User: What chemical problem does this site on a Bacteroidota ATPase pose for a minibinder?

Target: MLQKINFKITIHAPKETVWSVLWEDTSYRKWTKVFSEGSHAVSDWQEGSKVLFLDGNGHGMFSKIYKKVPHTFMGFEHLGIVKDAIEQPLDEKAKAWSGAKEDYSLTEKNGITHLEVSMDSDKEFENYFKNTFPKALEIVKQLSEKSI

Starting binder: QRRLSSRERRERLRELKRRRDFIQDFLEAFFSPRIIRRAARFVFGDDDDDDDDDDDDDDDADFLQDDRAQFVIQLLLRLRRINEEIEELERQQ

Folding the sequences together gives this model.
Amino acid sequence: MLQKINFKITIHAPKETVWSVLWEDTSYRKWTKVFSEGSHAVSDWQEGSKVLFLDGNGHGMFSKIYKKVPHTFMGFEHLGIVKDAIEQPLDEKAKAWSGAKEDYSLTEKNGITHLEVSMDSDKEFENYFKNTFPKALEIVKQLSEKSI
Amino acid sequence: QRRLSSRERRERLRELKRRRDFIQDFLEAFFSPRIIRRAARFVFGDDDDDDDDDDDDDDDADFLQDDRAQFVIQLLLRLRRINEEIEELERQQ
Repeated sequence: MLQKINFKITIHAPKETVWSVLWEDTSYRKWTKVFSEGSHAVSDWQEGSKVLFLDGNGHGMFSKIYKKVPHTFMGFEHLGIVKDAIEQPLDEKAKAWSGAKEDYSLTEKNGITHLEVSMDSDKEFENYFKNTFPKALEIVKQLSEKSI
Repeated sequence: QRRLSSRERRERLRELKRRRDFIQDFLEAFFSPRIIRRAARFVFGDDDDDDDDDDDDDDDADFLQDDRAQFVIQLLLRLRRINEEIEELERQQ
């Protein structure tokens, strides 16, 4: 059963800086490393396009960018798993992941960005994300504030 | 615990096997074989004589405090319980 969980962080940098740290390849690898060594993404980053979220072994998840508002919102809809860089069939097993959302929202006031991550999580995974996502977002904050 | 009807048992088995496959696929997709194998030693024991010794025992305290390791151990414990329930239900057939 999926439950929605949220994470918030305040970053003393413009939203354009935070957006670049989130989605540019070099910084993406740094902040997502807390989840997996060699974590990276393969995508053209266009609304409607797929994203492969991969570890260093080519395993991971494939998702769709269902909504993109530059510097403001990036929404992913998770579709299935990837093994050896190959998207696995959308079968009965994929249904457990299909439609789960992971949303990144940025709002800026007075040069300060408020980042909120909202995601659908399996109940058994909730504590892992609650322990790990804040560490990832602290890295986003450090990289963003260092860039200015 | 009350025995399930044949239909209830089949439905429960399908549910358990879907959950097992989901957890196994998630582990493979997001965690290295090394972290999974190391965590499996804590959950299933290390009775396998074919492995060379590839980890020091004095690093176990650091491993067990890592968030990723704790999560992998949690999921492997869940898999063990799911497999036990599958075996029990299959014995009732």

Advisor: The site mixes oily and charged surfaces, so a binder must cover the first without stranding the second. The target's aromatic Trp97, Phe125 and Tyr128 lie among Lys83, Lys93, Asp122 and Glu124, and the binder meets them mainly with its first and fourth helices. All structures and binding effects here are computed, not measured.

User: Binder Ala29, in the first helix, rests on target Gly60 and shares a backbone hydrogen bond with it, while Gln65 has no steady contact. What about isoleucine in place of Ala29 and glutamate in place of Gln65?

Advisor: The calculation is indifferent, so the start remains the working design. Ile29 reaches target Gly60, Ile81 and Trp97, and Glu65 has no partner. The backbone bond goes, as does one from binder Gln74 to target Glu124, perhaps offsetting the added packing.

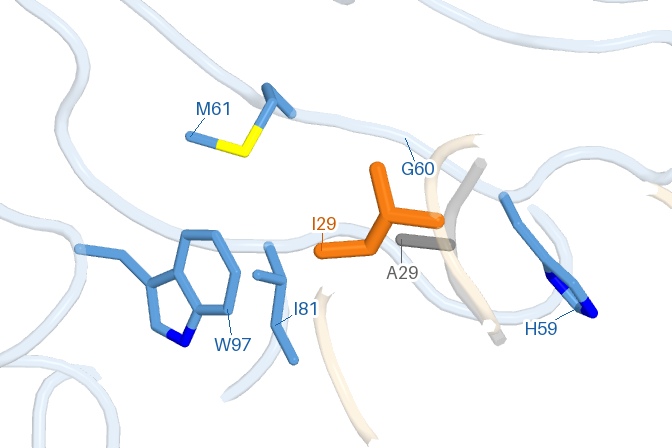
Isoleucine in place of Ala29 near target Gly60, Ile81 and Trp97, with the old side chain gray, the new orange and the target blue. Each close-up shows one of several predicted models, with close polar atoms joined by dashes; the text follows the consensus of the predictions, so the two can differ.

User: And isoleucine in place of both Ala29 and Arg18, which only grazes target Glu92?

Advisor: This variant is favored by the calculation and becomes the working design. Ile29 lies against target His59, Ile81 and Lys83, while Ile18 makes no steady contact. Burying more nonpolar surface may help, but the earlier Ile29 variant gains nothing, so neither swap can take sole credit.

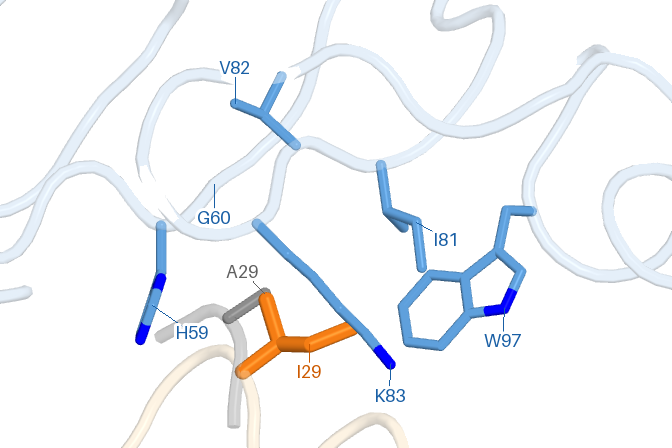
Isoleucine in place of Ala29, beside target His59, Ile81 and Lys83.

User: Binder Phe26 presses on target Trp97 and Phe125. How does leucine in place of Phe26 fare?

Advisor: It is disfavored, and Phe26 stays. Leucine keeps those partners, but binder Leu75 loses target Phe125. A broad ring probably fills this aromatic patch better.

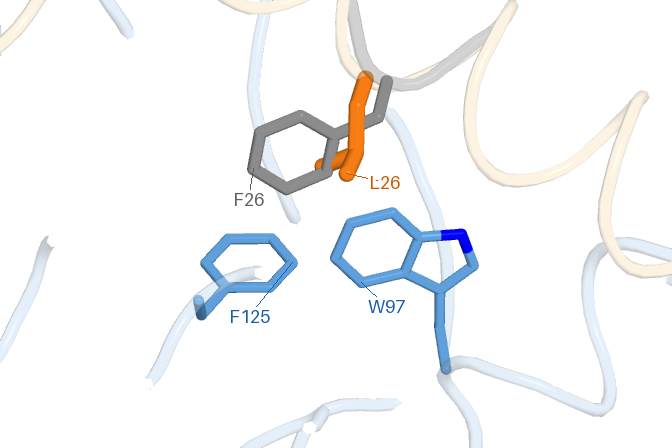
Leucine in place of Phe26, with target Trp97 and Phe125.

User: Binder Leu75, in the fourth helix, leans on target Phe125. What about methionine in place of Leu75?

Advisor: The prediction hardly moves, so leucine remains. Methionine touches the same ring, and the salt bridge to target Lys93 passes from binder Asp25 to Asp21. The two oily side chains seem roughly interchangeable here.

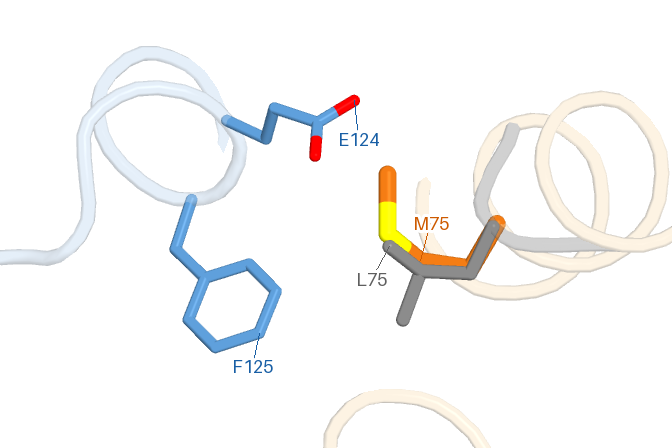
Methionine in place of Leu75, with target Glu124 and Phe125.

User: Binder Arg19 forms salt bridges with target Asp122 and Glu124. What happens with serine in place of Arg19 and histidine in place of Ile29, the neighbor of target Ile81?

Advisor: The calculation strongly disfavors the pair, and it is dropped. No reliable binding arrangement emerges. Serine lacks arginine's charge and reach, and histidine brings a polar ring to an oily contact, so either could be responsible.

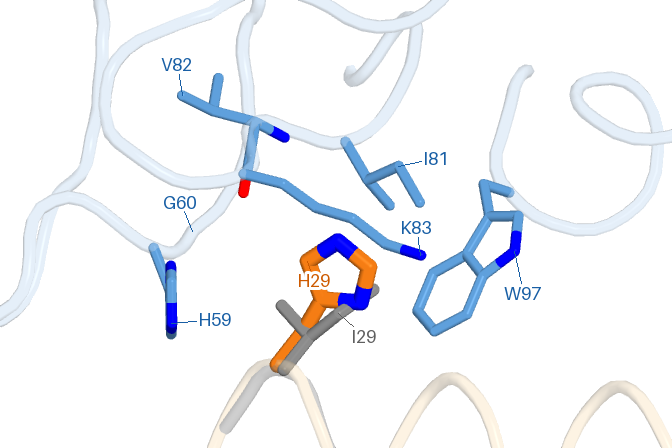
Histidine in place of Ile29, overlaid on the earlier design's pose near target His59, Ile81 and Lys83.

User: And methionine in place of Phe26 with glutamine in place of Ile29, changing the residues against target Trp97 and Ile81?

Advisor: This too is strongly disfavored and set aside. The binder's placement becomes uncertain. Losing a ring while adding a polar amide may weaken the nonpolar core, though the effects cannot be separated.

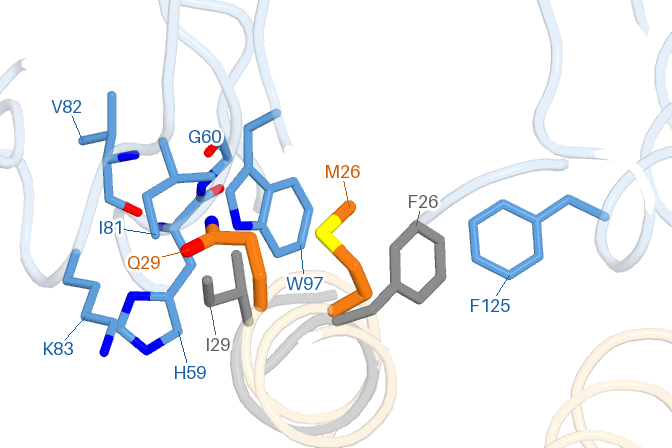
Methionine in place of Phe26 and glutamine in place of Ile29, overlaid on the earlier pose near target Ile81, Trp97 and Phe125.

User: Binder Phe22, also in the first helix, contacts target Ala96, Trp97 and Phe125. What about leucine in place of Phe22?

Advisor: Leucine is favored by the calculation and joins the working design. It keeps those partners, while binder Ile18 gains target Glu92, Ile23 gains Phe125 and Asp25 gains Ile81. Binder Ile29 and Phe30 give up some contacts around target His59 to Met61. The smaller side chain may let the helix settle more snugly.

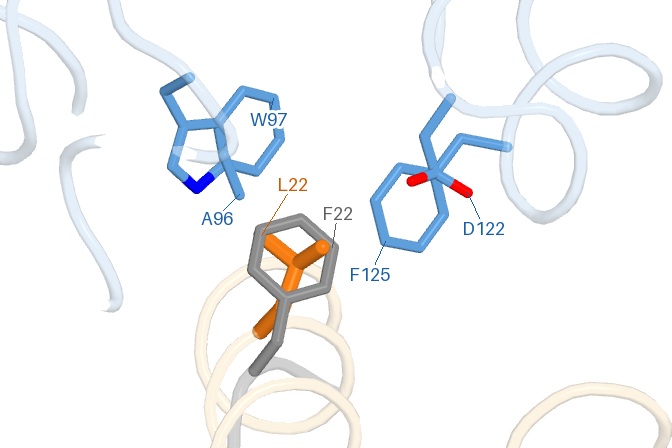
Leucine in place of Phe22, with target Ala96, Trp97 and Phe125.

User: Binder Ile23 touches target Glu124 and Phe125, Asp25 pairs with Lys83 and Lys93, and Ile29 covers Gly60 and Ile81. What about glutamine in place of Ile23, lysine in place of Asp25 and alanine in place of Ile29?

Advisor: The combination is heavily disfavored and discarded. It yields no trustworthy pose. Lys25 would face like charges, and the other swaps remove oily bulk, so the blame may be shared.

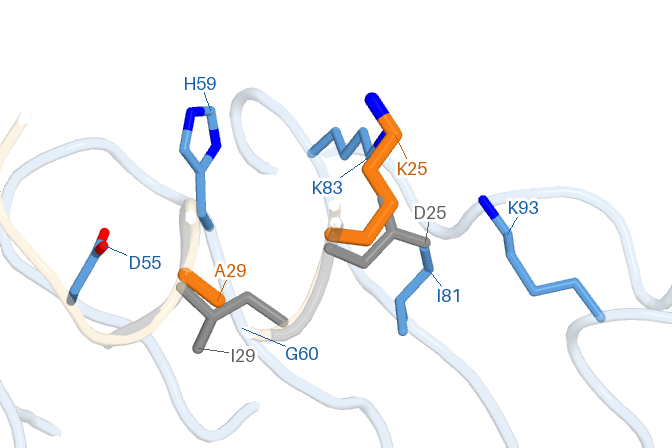
Lysine in place of Asp25 and alanine in place of Ile29, overlaid on the earlier pose near target Ile81, Lys83 and Lys93.

User: Binder Arg3 sits in a loop with no steady target contact. Does asparagine in place of Arg3 matter?

Advisor: The calculation has no preference, and arginine stays. Asparagine also finds no partner, which probably explains the tie.

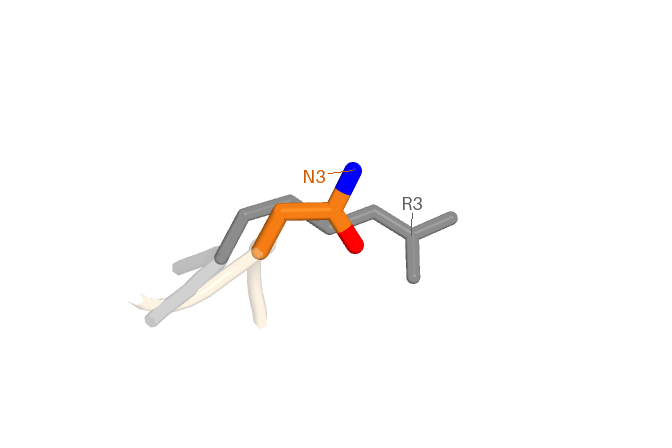
Asparagine in place of Arg3, with no target residue close enough to draw.

User: Binder Phe71, in the fourth helix, lies against target Asn127 and Tyr128. What about asparagine in place of Phe71?

Advisor: The result is about even, so Phe71 is retained. Asparagine still touches target Tyr128 and hydrogen-bonds to Asn131. These partly polar surroundings apparently do not demand a ring.

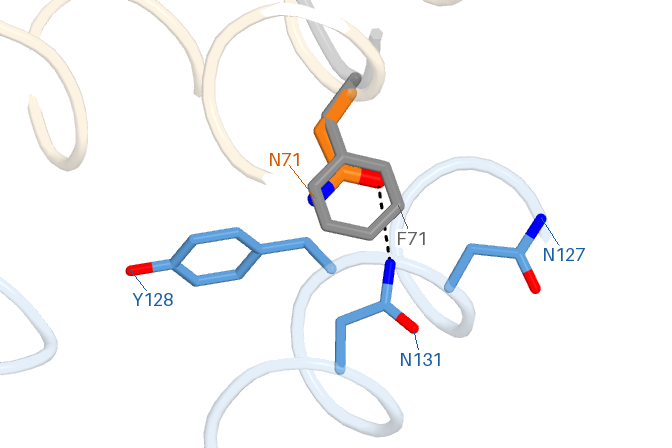
Asparagine in place of Phe71, with target Asn127, Tyr128 and Asn131.

User: And threonine in place of Phe71, at that same contact?

Advisor: It is neither favored nor disfavored, and the working design stands. Threonine touches target Tyr128 without the hydrogen bond, suggesting that the bond is dispensable too.

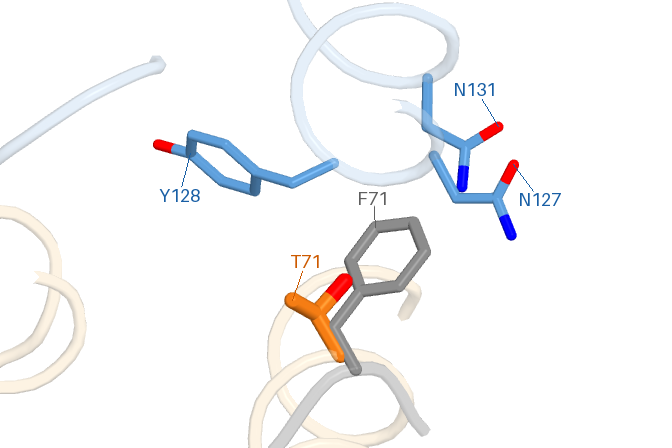
Threonine in place of Phe71, with target Asn127, Tyr128 and Asn131.

User: Binder Glu28 hydrogen-bonds to target His59 and pairs with Lys83, while Phe31, in a loop, meets Tyr128. What about aspartate in place of Glu28 and tryptophan in place of Phe31?

Advisor: By the calculation, this variant is strongly disfavored, so neither swap is kept. Asp28 holds the salt bridge but loses target His59. Trp31 still meets Tyr128, but binder Arg68 loses its hydrogen bond to the backbone of target Val34. Shorter reach, extra bulk or both may disturb the fit.

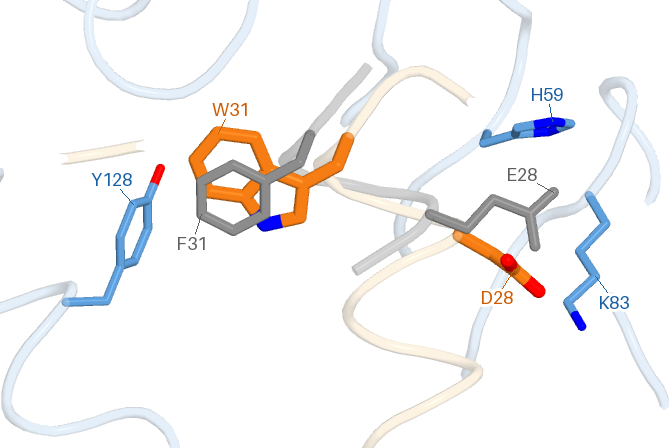
Aspartate in place of Glu28 and tryptophan in place of Phe31, with target His59, Lys83 and Tyr128.

User: What about leucine in place of Glu28, valine in place of Asp58 and phenylalanine in place of Leu75? Glu28 holds target His59 and Lys83, Asp58 is in a loop without steady contact, and Leu75 meets target Phe125.

Advisor: The calculation favors this variant, making it the working design. Leu28 lies on target His59 and Lys83 without a salt bridge, Phe75 spans Glu124 and Phe125, and Val58 has no partner. Nonpolar cover, including the carbon stems of charged residues, may outweigh the lost polar bonds, but no swap is isolated.

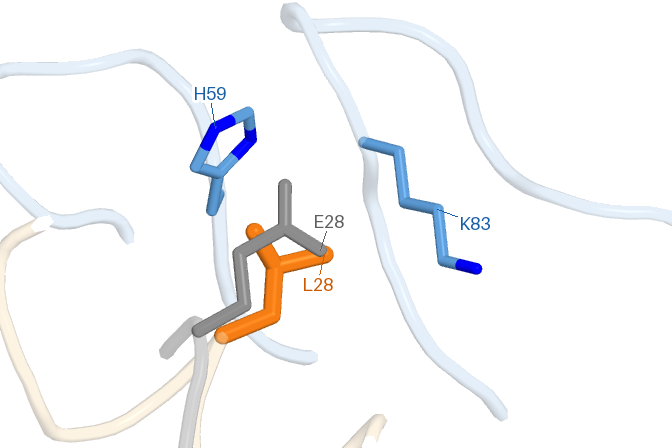
Leucine in place of Glu28, with target His59 and Lys83.

User: Binder Ile29 now touches target Gly60, Met61, Ile81 and Trp97. How does threonine in place of Ile29 do?

Advisor: Threonine is disfavored, so isoleucine stays. It keeps target Gly60 and Met61 but loses Ile81 and Trp97, and binder Asp25 loses its salt bridge to target Lys93. Though also branched, threonine is probably too short and polar.

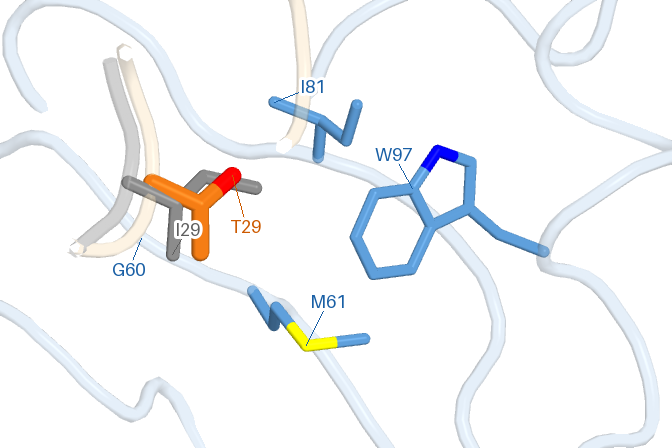
Threonine in place of Ile29, with target Gly60, Met61, Ile81 and Trp97.

User: Binder Asp21 touches target Lys93, Ile23 meets Glu124 and Phe125, and Phe31 meets Tyr128. What about glutamate in place of Asp21, leucine in place of Ile23 and tryptophan in place of Phe31?

Advisor: The set is disfavored by the calculation and left out. Each new residue keeps the old partners, though binder Ile29 slips off target Ile81. The contacts do not reveal which swap is at fault.

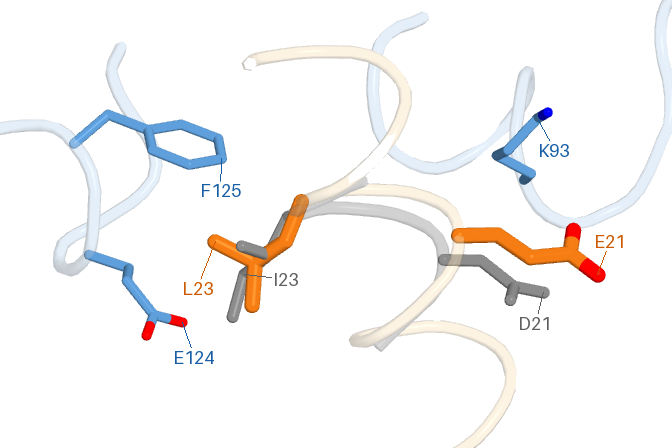
Glutamate in place of Asp21 and leucine in place of Ile23, with target Lys93, Glu124 and Phe125.

User: Which design comes out best overall?

Advisor: The one carrying Ile18, Leu22, Leu28, Ile29, Val58 and Phe75. It is strongly favored over the start, with a confidently predicted interface.

Final binder: QRRLSSRERRERLRELKIRRDLIQDFLLIFFSPRIIRRAARFVFGDDDDDDDDDDDDVDDADFLQDDRAQFVIQFLLRLRRINEEIEELERQQ

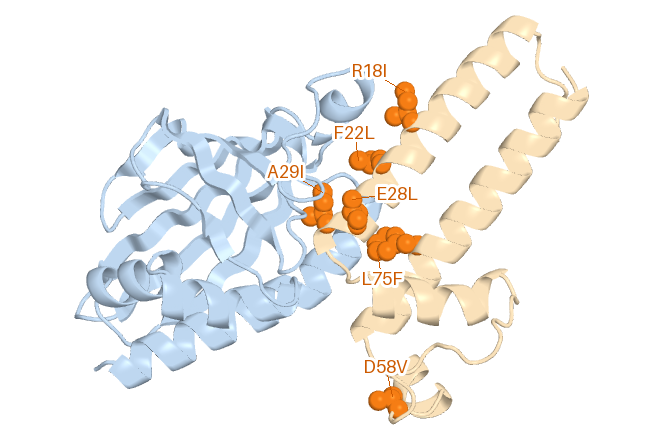
The final complex, with the target pale blue, the binder pale orange and side chains that differ from the start as orange spheres.

User: What does this target want from a binder?

Advisor: The predictions favor a closely fitted nonpolar face on the first helix. Against target Trp97 and Phe125, they prefer leucine at binder position 22 but phenylalanine at 26. At 29, isoleucine beats threonine, reaching target Ile81 and Trp97. Binder Ile23, Leu28, Phe30, Phe31 and Phe75 extend this face, though their individual worth is unresolved.

Around it, the favored design has matching charges: binder Arg19 with target Asp122 and Glu124, Asp25 with Lys83 and Lys93, Asp67 with Lys135, and Arg78 with Glu124. Binder positions 3 and 71 tolerate the swaps tried.

The predictions argue against a smaller side chain at binder position 26 or a polar one at 29. Less certainly, because these swaps come only in combinations, they discourage tryptophan at 31, aspartate at 28, losing the positive charge at 19 and reversing the charge at 25.